Mutating a minibinder against a HicB-like antitoxin

Our target is a bacterial protein containing a HicB-like antitoxin domain.

Target sequence: MNIALTAVFTKVPGGYVAYVEELPGANTQGATIEEARTNLEEAIQLVLEANRMLAEEELTDDSVRESYNLALV

Starting binder: SLKKEEKKKIRYRKFRVVFRKLRKLYIENIEILKKERKETKSKGLLILYNNRIKLDEEKLEIVLELLEWLKKQQ

Backbone model:
């Protein structure tokens, strides 16, 4: 079991607006749904990498990290 | 130690690369969304565009502040 991200694609006159429900800032757009999907994949990777980098900057010797695995219900 | 400081400088270079890419992403999104907003009369699409633009502008502000902070660390 795993947690999956949820992409939302909304048709607009110029193409599609896309974002990830679970990941604020993973926003993009494209002239086609395929372009929007490709751009969204890049945005997701950038936002996740940025969030991890910022969190790592705040770590101290008192910090404890652990992996979290949630089953979808 | 010296190895710790070297790793921190390498990490900050990678931070700059990532945040510059995010800056480009948000600037380009905002430009396109504002252009699309000007051409629509749909109330639902206006709400969508306004919400997405506002979020991207808030994220861009944070990214710009972080890039300025990183510049001072050089």
């Amino acid at each position: 079991m795993n947690i999956a991200l949820t992409a939302v694609f909304t048709k607009v006159p110029g193409g599609y607006v896309a974002y990830v429900e679970e990941l604020p800032g993973a926003n993009t757009q494209g002239a086609t749904i395929e372009e929007a999907r490709t751009n969204l994949e890049e945005a997701i990777q950038l936002v996740l990498e940025a969030n991890r980098m910022l969190a790592e900057e705040e770590l101290t010797d008192d910090s404890v990290r652990e992996s979290y695995n949630l089953a979808l219900v | 130690s010296l190895k710790k400081e070297e790793k921190k400088k390498i990490r900050y270079r990678k931070f700059r690369v990532v945040f510059r890419k995010l800056r480009k992403l948000y600037i380009e999104n905002i430009e396109i969304l504002k252009k699309e907003r000007k051409e629509t009369k749909s109330k639902g699409l206006l709400i969508l565009y306004n919400n997405r633009i506002k979020l991207d502008e808030e994220k861009l502000e944070i990214v710009l502040e972080l890039l300025e902070w990183l510049k001072k660390q050089q």

Every structure and effect on binding here is a prediction model's presumably reasonable guess, and none is measured.

We begin with Phe15Met+Asp56Asn in the binder, a pair predicted to destabilize the complex severely. In the starting design, Phe15 on the binder's first helix rests against target Met53, while Asp56 on its second helix hydrogen-bonds to target Asn27. The candidate cannot be placed reliably, and we cannot separate the two mutations. The starting design remains the current lead.

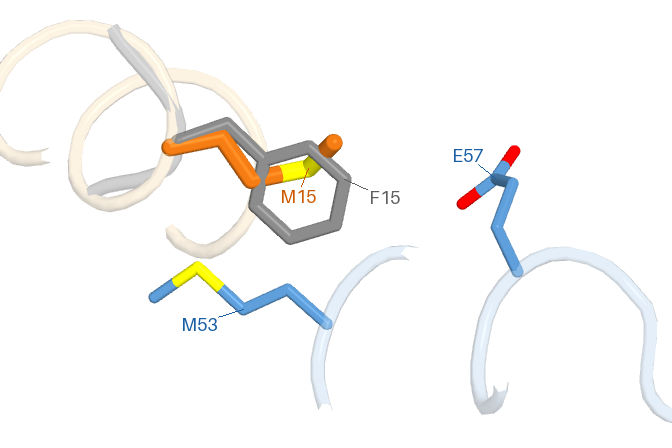
Phe15Met is overlaid on the earlier pose, with the old side chain gray, the new one orange, and target Met53 and Glu57 blue. Throughout, dashed lines are the polar contacts of just the one model drawn; the discussion ignores those that don't recur across predictions.

Phe15Met alone is also predicted to destabilize the complex severely, and we drop it. Again there is no trustworthy pose. In this background, the broad, rigid ring may support target Met53 in a way that flexible methionine cannot.

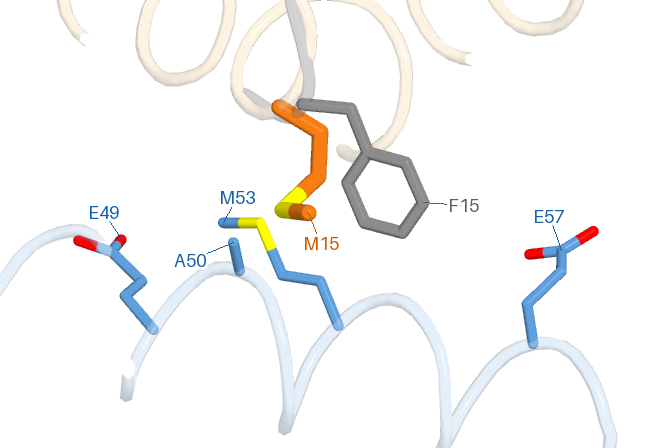
Phe15Met is overlaid on the earlier pose near target Ala50, Met53 and Glu57.

Next comes Leu22Trp+Leu48Trp, where the prediction is a much less stable complex. Binder Leu22 originally meets Leu46 on a target helix, and binder Leu48 meets Thr10 on a target strand. Tryptophan may be too bulky at either site, but without a dependable pose we cannot say which.

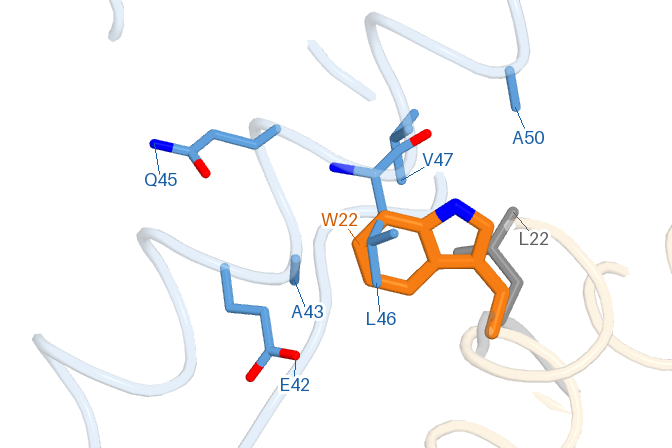
Leu22Trp is overlaid on the earlier pose near target Ala43, Leu46 and Val47.

Leu22Arg+Leu33Tyr is predicted to destabilize the complex strongly, leaving its arrangement uncertain. Arginine would bring a charge beside the target's nonpolar Leu46, which could be costly. Binder Leu33 only grazes target Val17, though enlarging it may also contribute.

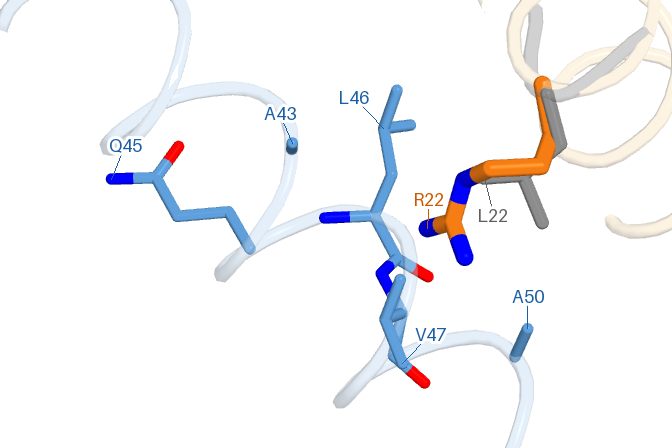
Leu22Arg is overlaid on the earlier pose near target Leu46 and Ala50.

With Lys59Val, predicted stability is essentially unchanged. The lysine on the binder's second helix lies along target loop residues Pro24 and Gly25, whereas valine makes no lasting contact. That contact therefore seems dispensable here. We keep the starting design.

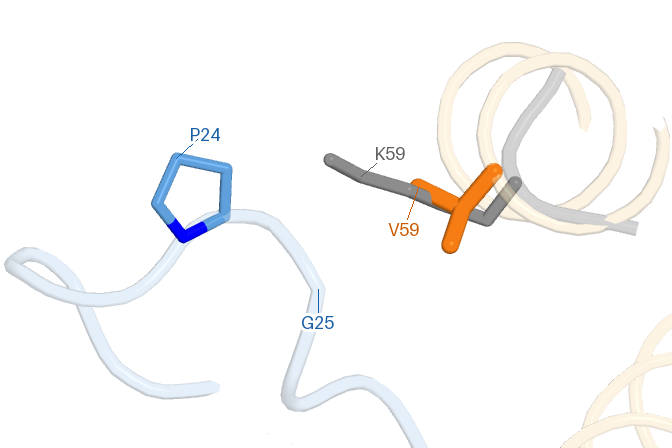
Lys59Val appears with target Pro24 and Gly25.

For Phe19Leu+Lys21Arg, the model predicts a large destabilization. On the binder's first helix, Phe19 covers target Ala50 and Leu54, and Lys21 leans on target Leu46. A smaller side chain might leave that nonpolar patch underfilled, but the candidate has no reliable placement, and either mutation could be responsible.

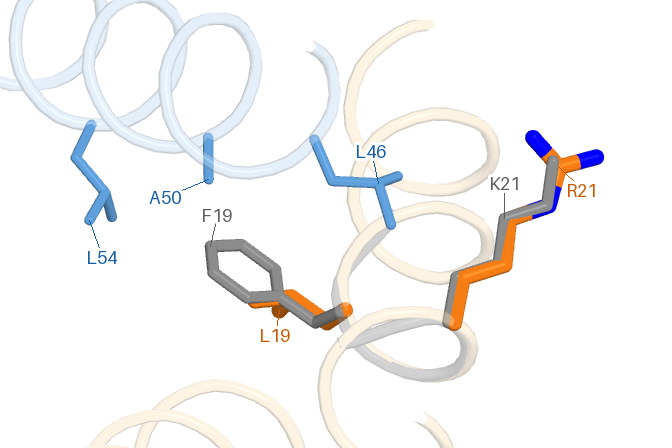
Phe19Leu+Lys21Arg is overlaid on the earlier pose near target Leu46, Ala50 and Leu54.

Now take Leu22Phe, which is predicted to destabilize the complex sharply. The leucine's contact with target Leu46 gives way to an uncertain pose. Phenylalanine is also hydrophobic, so size and shape probably matter here, a reading that fits the tryptophan and arginine candidates too.

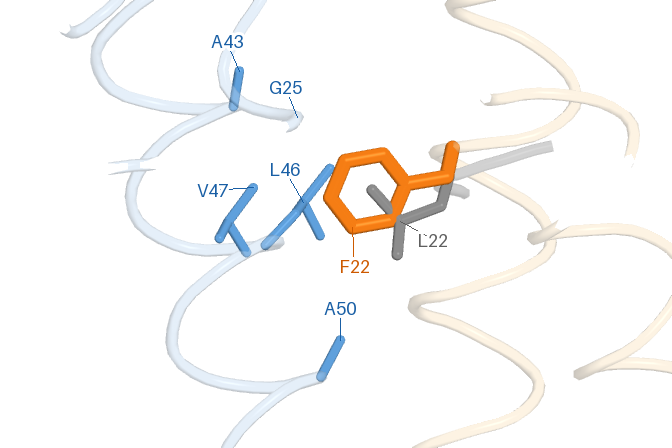
Leu22Phe is shown among target Gly25, Ala43, Leu46, Val47 and Ala50.

Ile32Phe is predicted to stabilize the complex greatly. From the binder's first helix, isoleucine reaches only target Gln29, while phenylalanine also spans target Val12 and Gly14. Glycine leaves its backbone exposed, so a flat ring plausibly suits this loop. Elsewhere, binder Leu33 replaces binder Arg52 against target Val17. This candidate becomes the current lead.

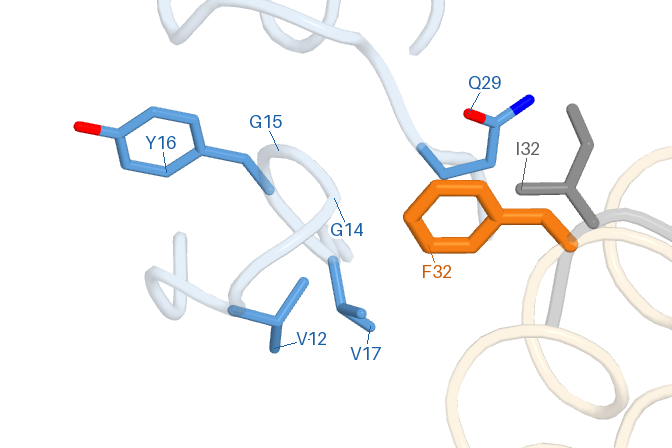
Ile32Phe is shown with target Val12, Gly14, Val17 and Gln29.

On that background, Phe19Trp leaves predicted stability about where it was, and we retain phenylalanine. Both rings cover target Ala50 and Leu54, so the site apparently has room for a larger aromatic without rewarding it.

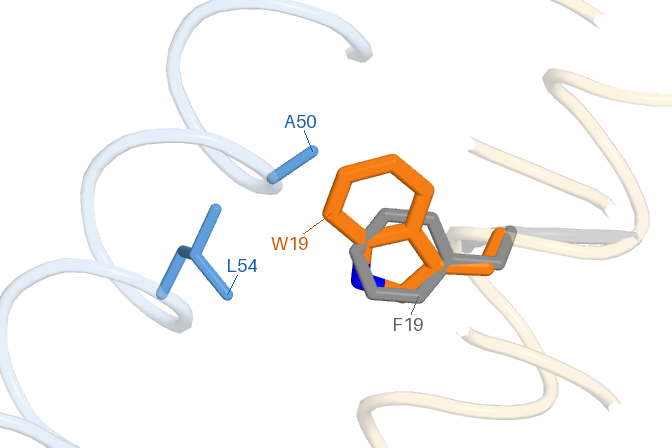
Phe19Trp appears beside target Ala50 and Leu54.

Arg11Tyr+Leu48Val is predicted to destabilize the complex, and is set aside. Binder Arg11 forms a salt bridge with target Glu57. Tyrosine still touches that residue and hydrogen-bonds to target Glu56 and the Met53 backbone, but cannot pair charges. Meanwhile, the shorter binder Val48 loses contact with target Thr10. Either loss could outweigh the new bonds.

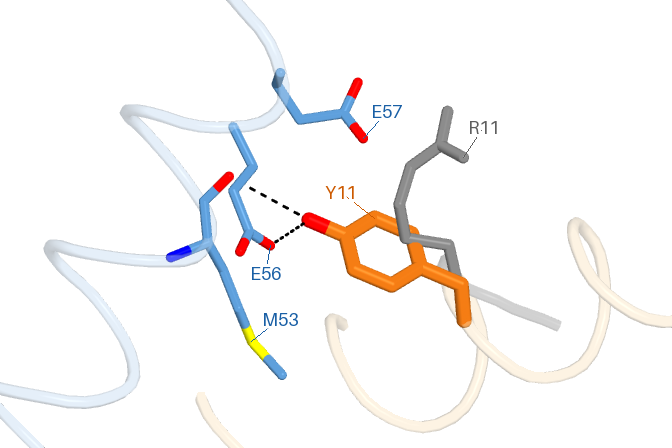
Arg11Tyr is drawn with target Met53, Glu56 and Glu57.

Turning to Leu25Val+Leu55Glu, we find the pair predicted to stabilize the complex. Binder Leu55 has no persistent partner, but glutamate there lies against target Pro24 and hydrogen-bonds to target Asn27 and the Gly25 backbone. Binder position 25 gives up its contact with target Ala43. The new polar contacts are the likelier explanation, although neither mutation is tested alone. Both enter the current lead.

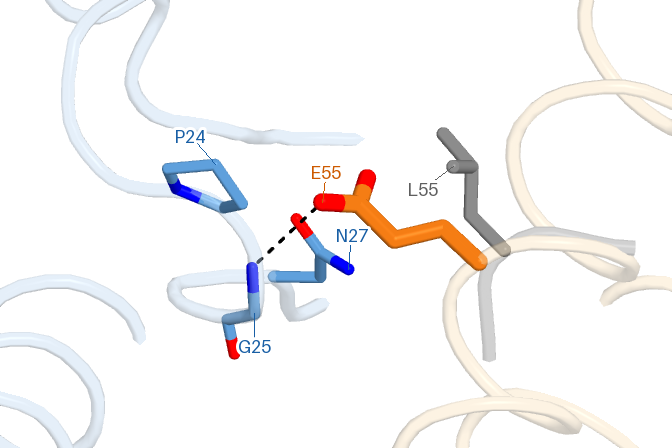
Leu55Glu is shown with target Pro24, Gly25 and Asn27.

Arg11Leu+Glu36Ser brings a large predicted destabilization. Leucine cannot keep the salt bridge to target Glu57, and the short serine loses glutamate's hydrogen bond to the target Gly14 backbone. Binder Glu55 also loses its bond to target Gly25. Removing polar anchors at widely separated sites may loosen the whole interface, and the current lead stands.

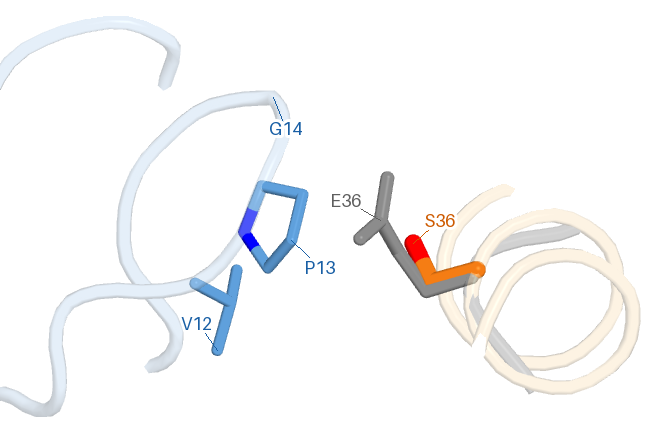
Glu36Ser appears with target Val12, Pro13 and Gly14.

Asp56Asn, now on its own, is predicted neither to stabilize nor to destabilize the complex appreciably. A hydrogen bond to target Asn27 becomes a simple contact, perhaps at little cost because binder Glu55 also bonds to that residue. Aspartate stays.

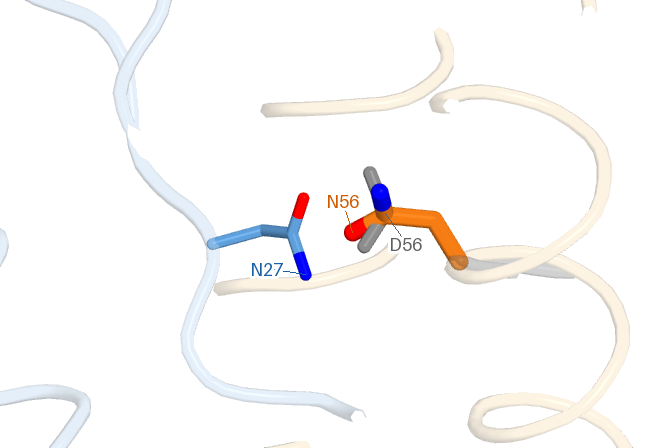
Asp56Asn is drawn beside target Asn27.

Tyr49Arg+Glu55Tyr is predicted to destabilize the complex heavily. Binder Tyr49 rests on target Val12, which arginine only brushes. Binder Tyr55 keeps the backbone bond to target Gly25 but loses the one to target Asn27, and contacts along the target strands shift or disappear. Lost nonpolar cover and lost hydrogen bonding may both matter, and we keep neither mutation.

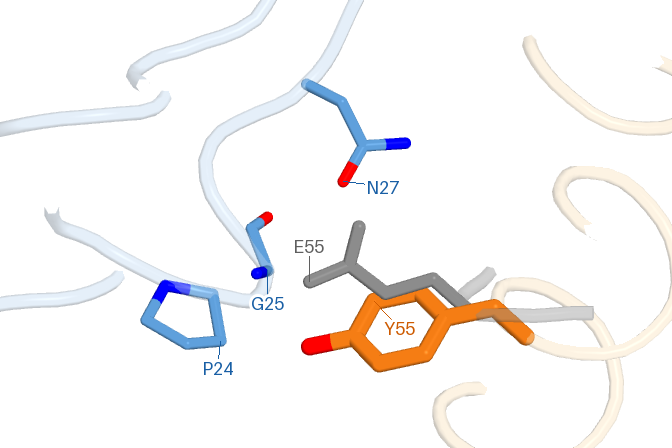
Glu55Tyr is shown with target Pro24, Gly25 and Asn27.

With Phe15Met+Lys59Met, the complex is predicted to be more stable, and this becomes the current lead. Binder Met15 holds on to target Met53 but not Glu57, which binder Trp69 now contacts. Binder Met59 keeps target Gly25 but not Pro24. These contacts do not readily explain the gain. Recall that Phe15Met alone was strongly disfavored in the starting design, so its effect seems to depend on its partner mutation or on those already adopted.

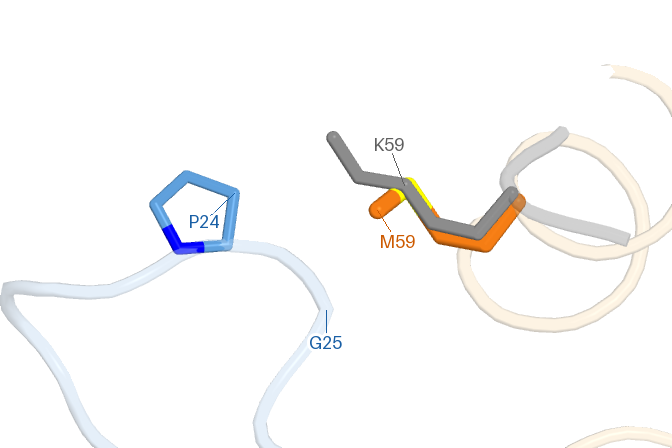
Lys59Met appears beside target Pro24 and Gly25.

Arg11Lys+Arg52Leu makes little difference to predicted stability and is not adopted. Lysine preserves the salt bridge with target Glu57, suggesting that positive charge is what counts there. On the binder's second helix, position 52 trades target Val17 and Tyr19 for target Asn27.

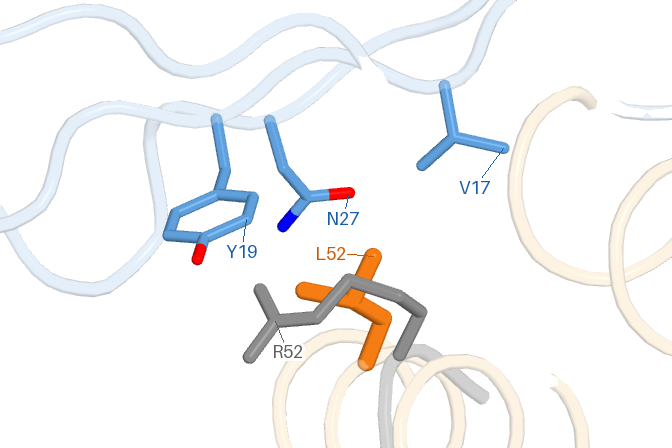
Arg52Leu is drawn with target Val17, Tyr19 and Asn27.

Arg52Leu by itself is likewise predicted to be neutral. Leucine keeps target Tyr19 and lets go of target Val17, so arginine's charge appears unnecessary here. The current lead is unchanged.

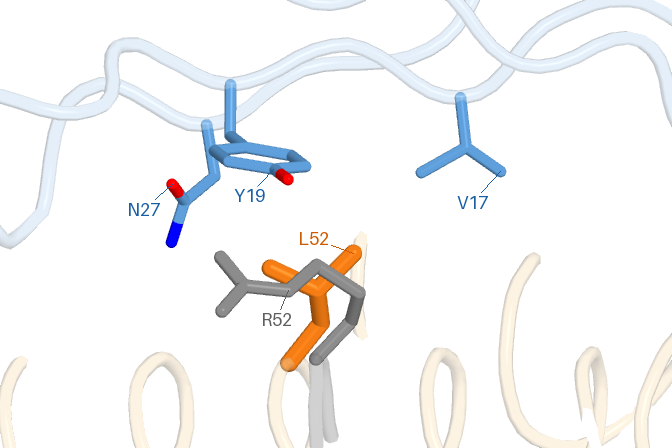
Arg52Leu alone is shown with target Val17, Tyr19 and Asn27.

The best design overall thus carries Phe15Met+Leu25Val+Ile32Phe+Leu55Glu+Lys59Met, and is predicted to form a far more stable complex than the starting binder.

Final sequence: SLKKEEKKKIRYRKMRVVFRKLRKVYIENIEFLKKERKETKSKGLLILYNNRIKEDEEMLEIVLELLEWLKKQQ

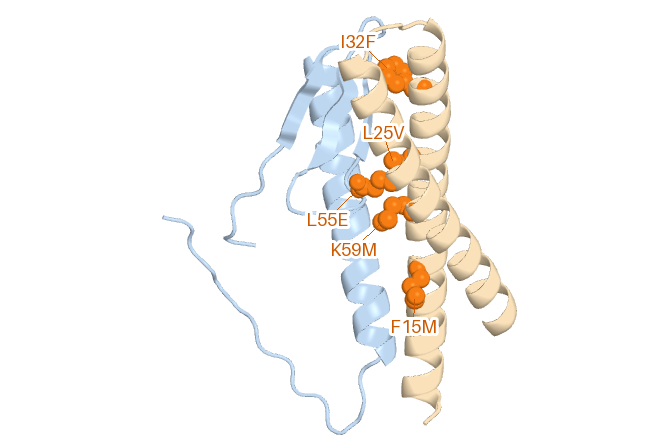
The final complex has the target in pale blue, the binder in pale orange, and side chains that differ from the start as orange spheres.

So what does this target want? Facing its helix, the predictions favor arginine or lysine at binder position 11 for target Glu57, an aromatic at binder 19 over target Ala50 and Leu54, and leucine at binder 22 against target Leu46. Binder 15 supplies a nonpolar partner for target Met53, with methionine acceptable only in some backgrounds.

Across the target's strands and loops, the clearest preference is phenylalanine at binder 32. Paired mutations also point, less directly, to glutamates at binder 36 and 55 for hydrogen bonding, and to binder Leu48 and Tyr49 for covering target Thr10 and Val12. Binder positions 52, 56 and 59 look more forgiving. The predictions argue against enlarging binder Leu22, stripping several polar anchors at once, or assuming that a mutation behaves alike in every background.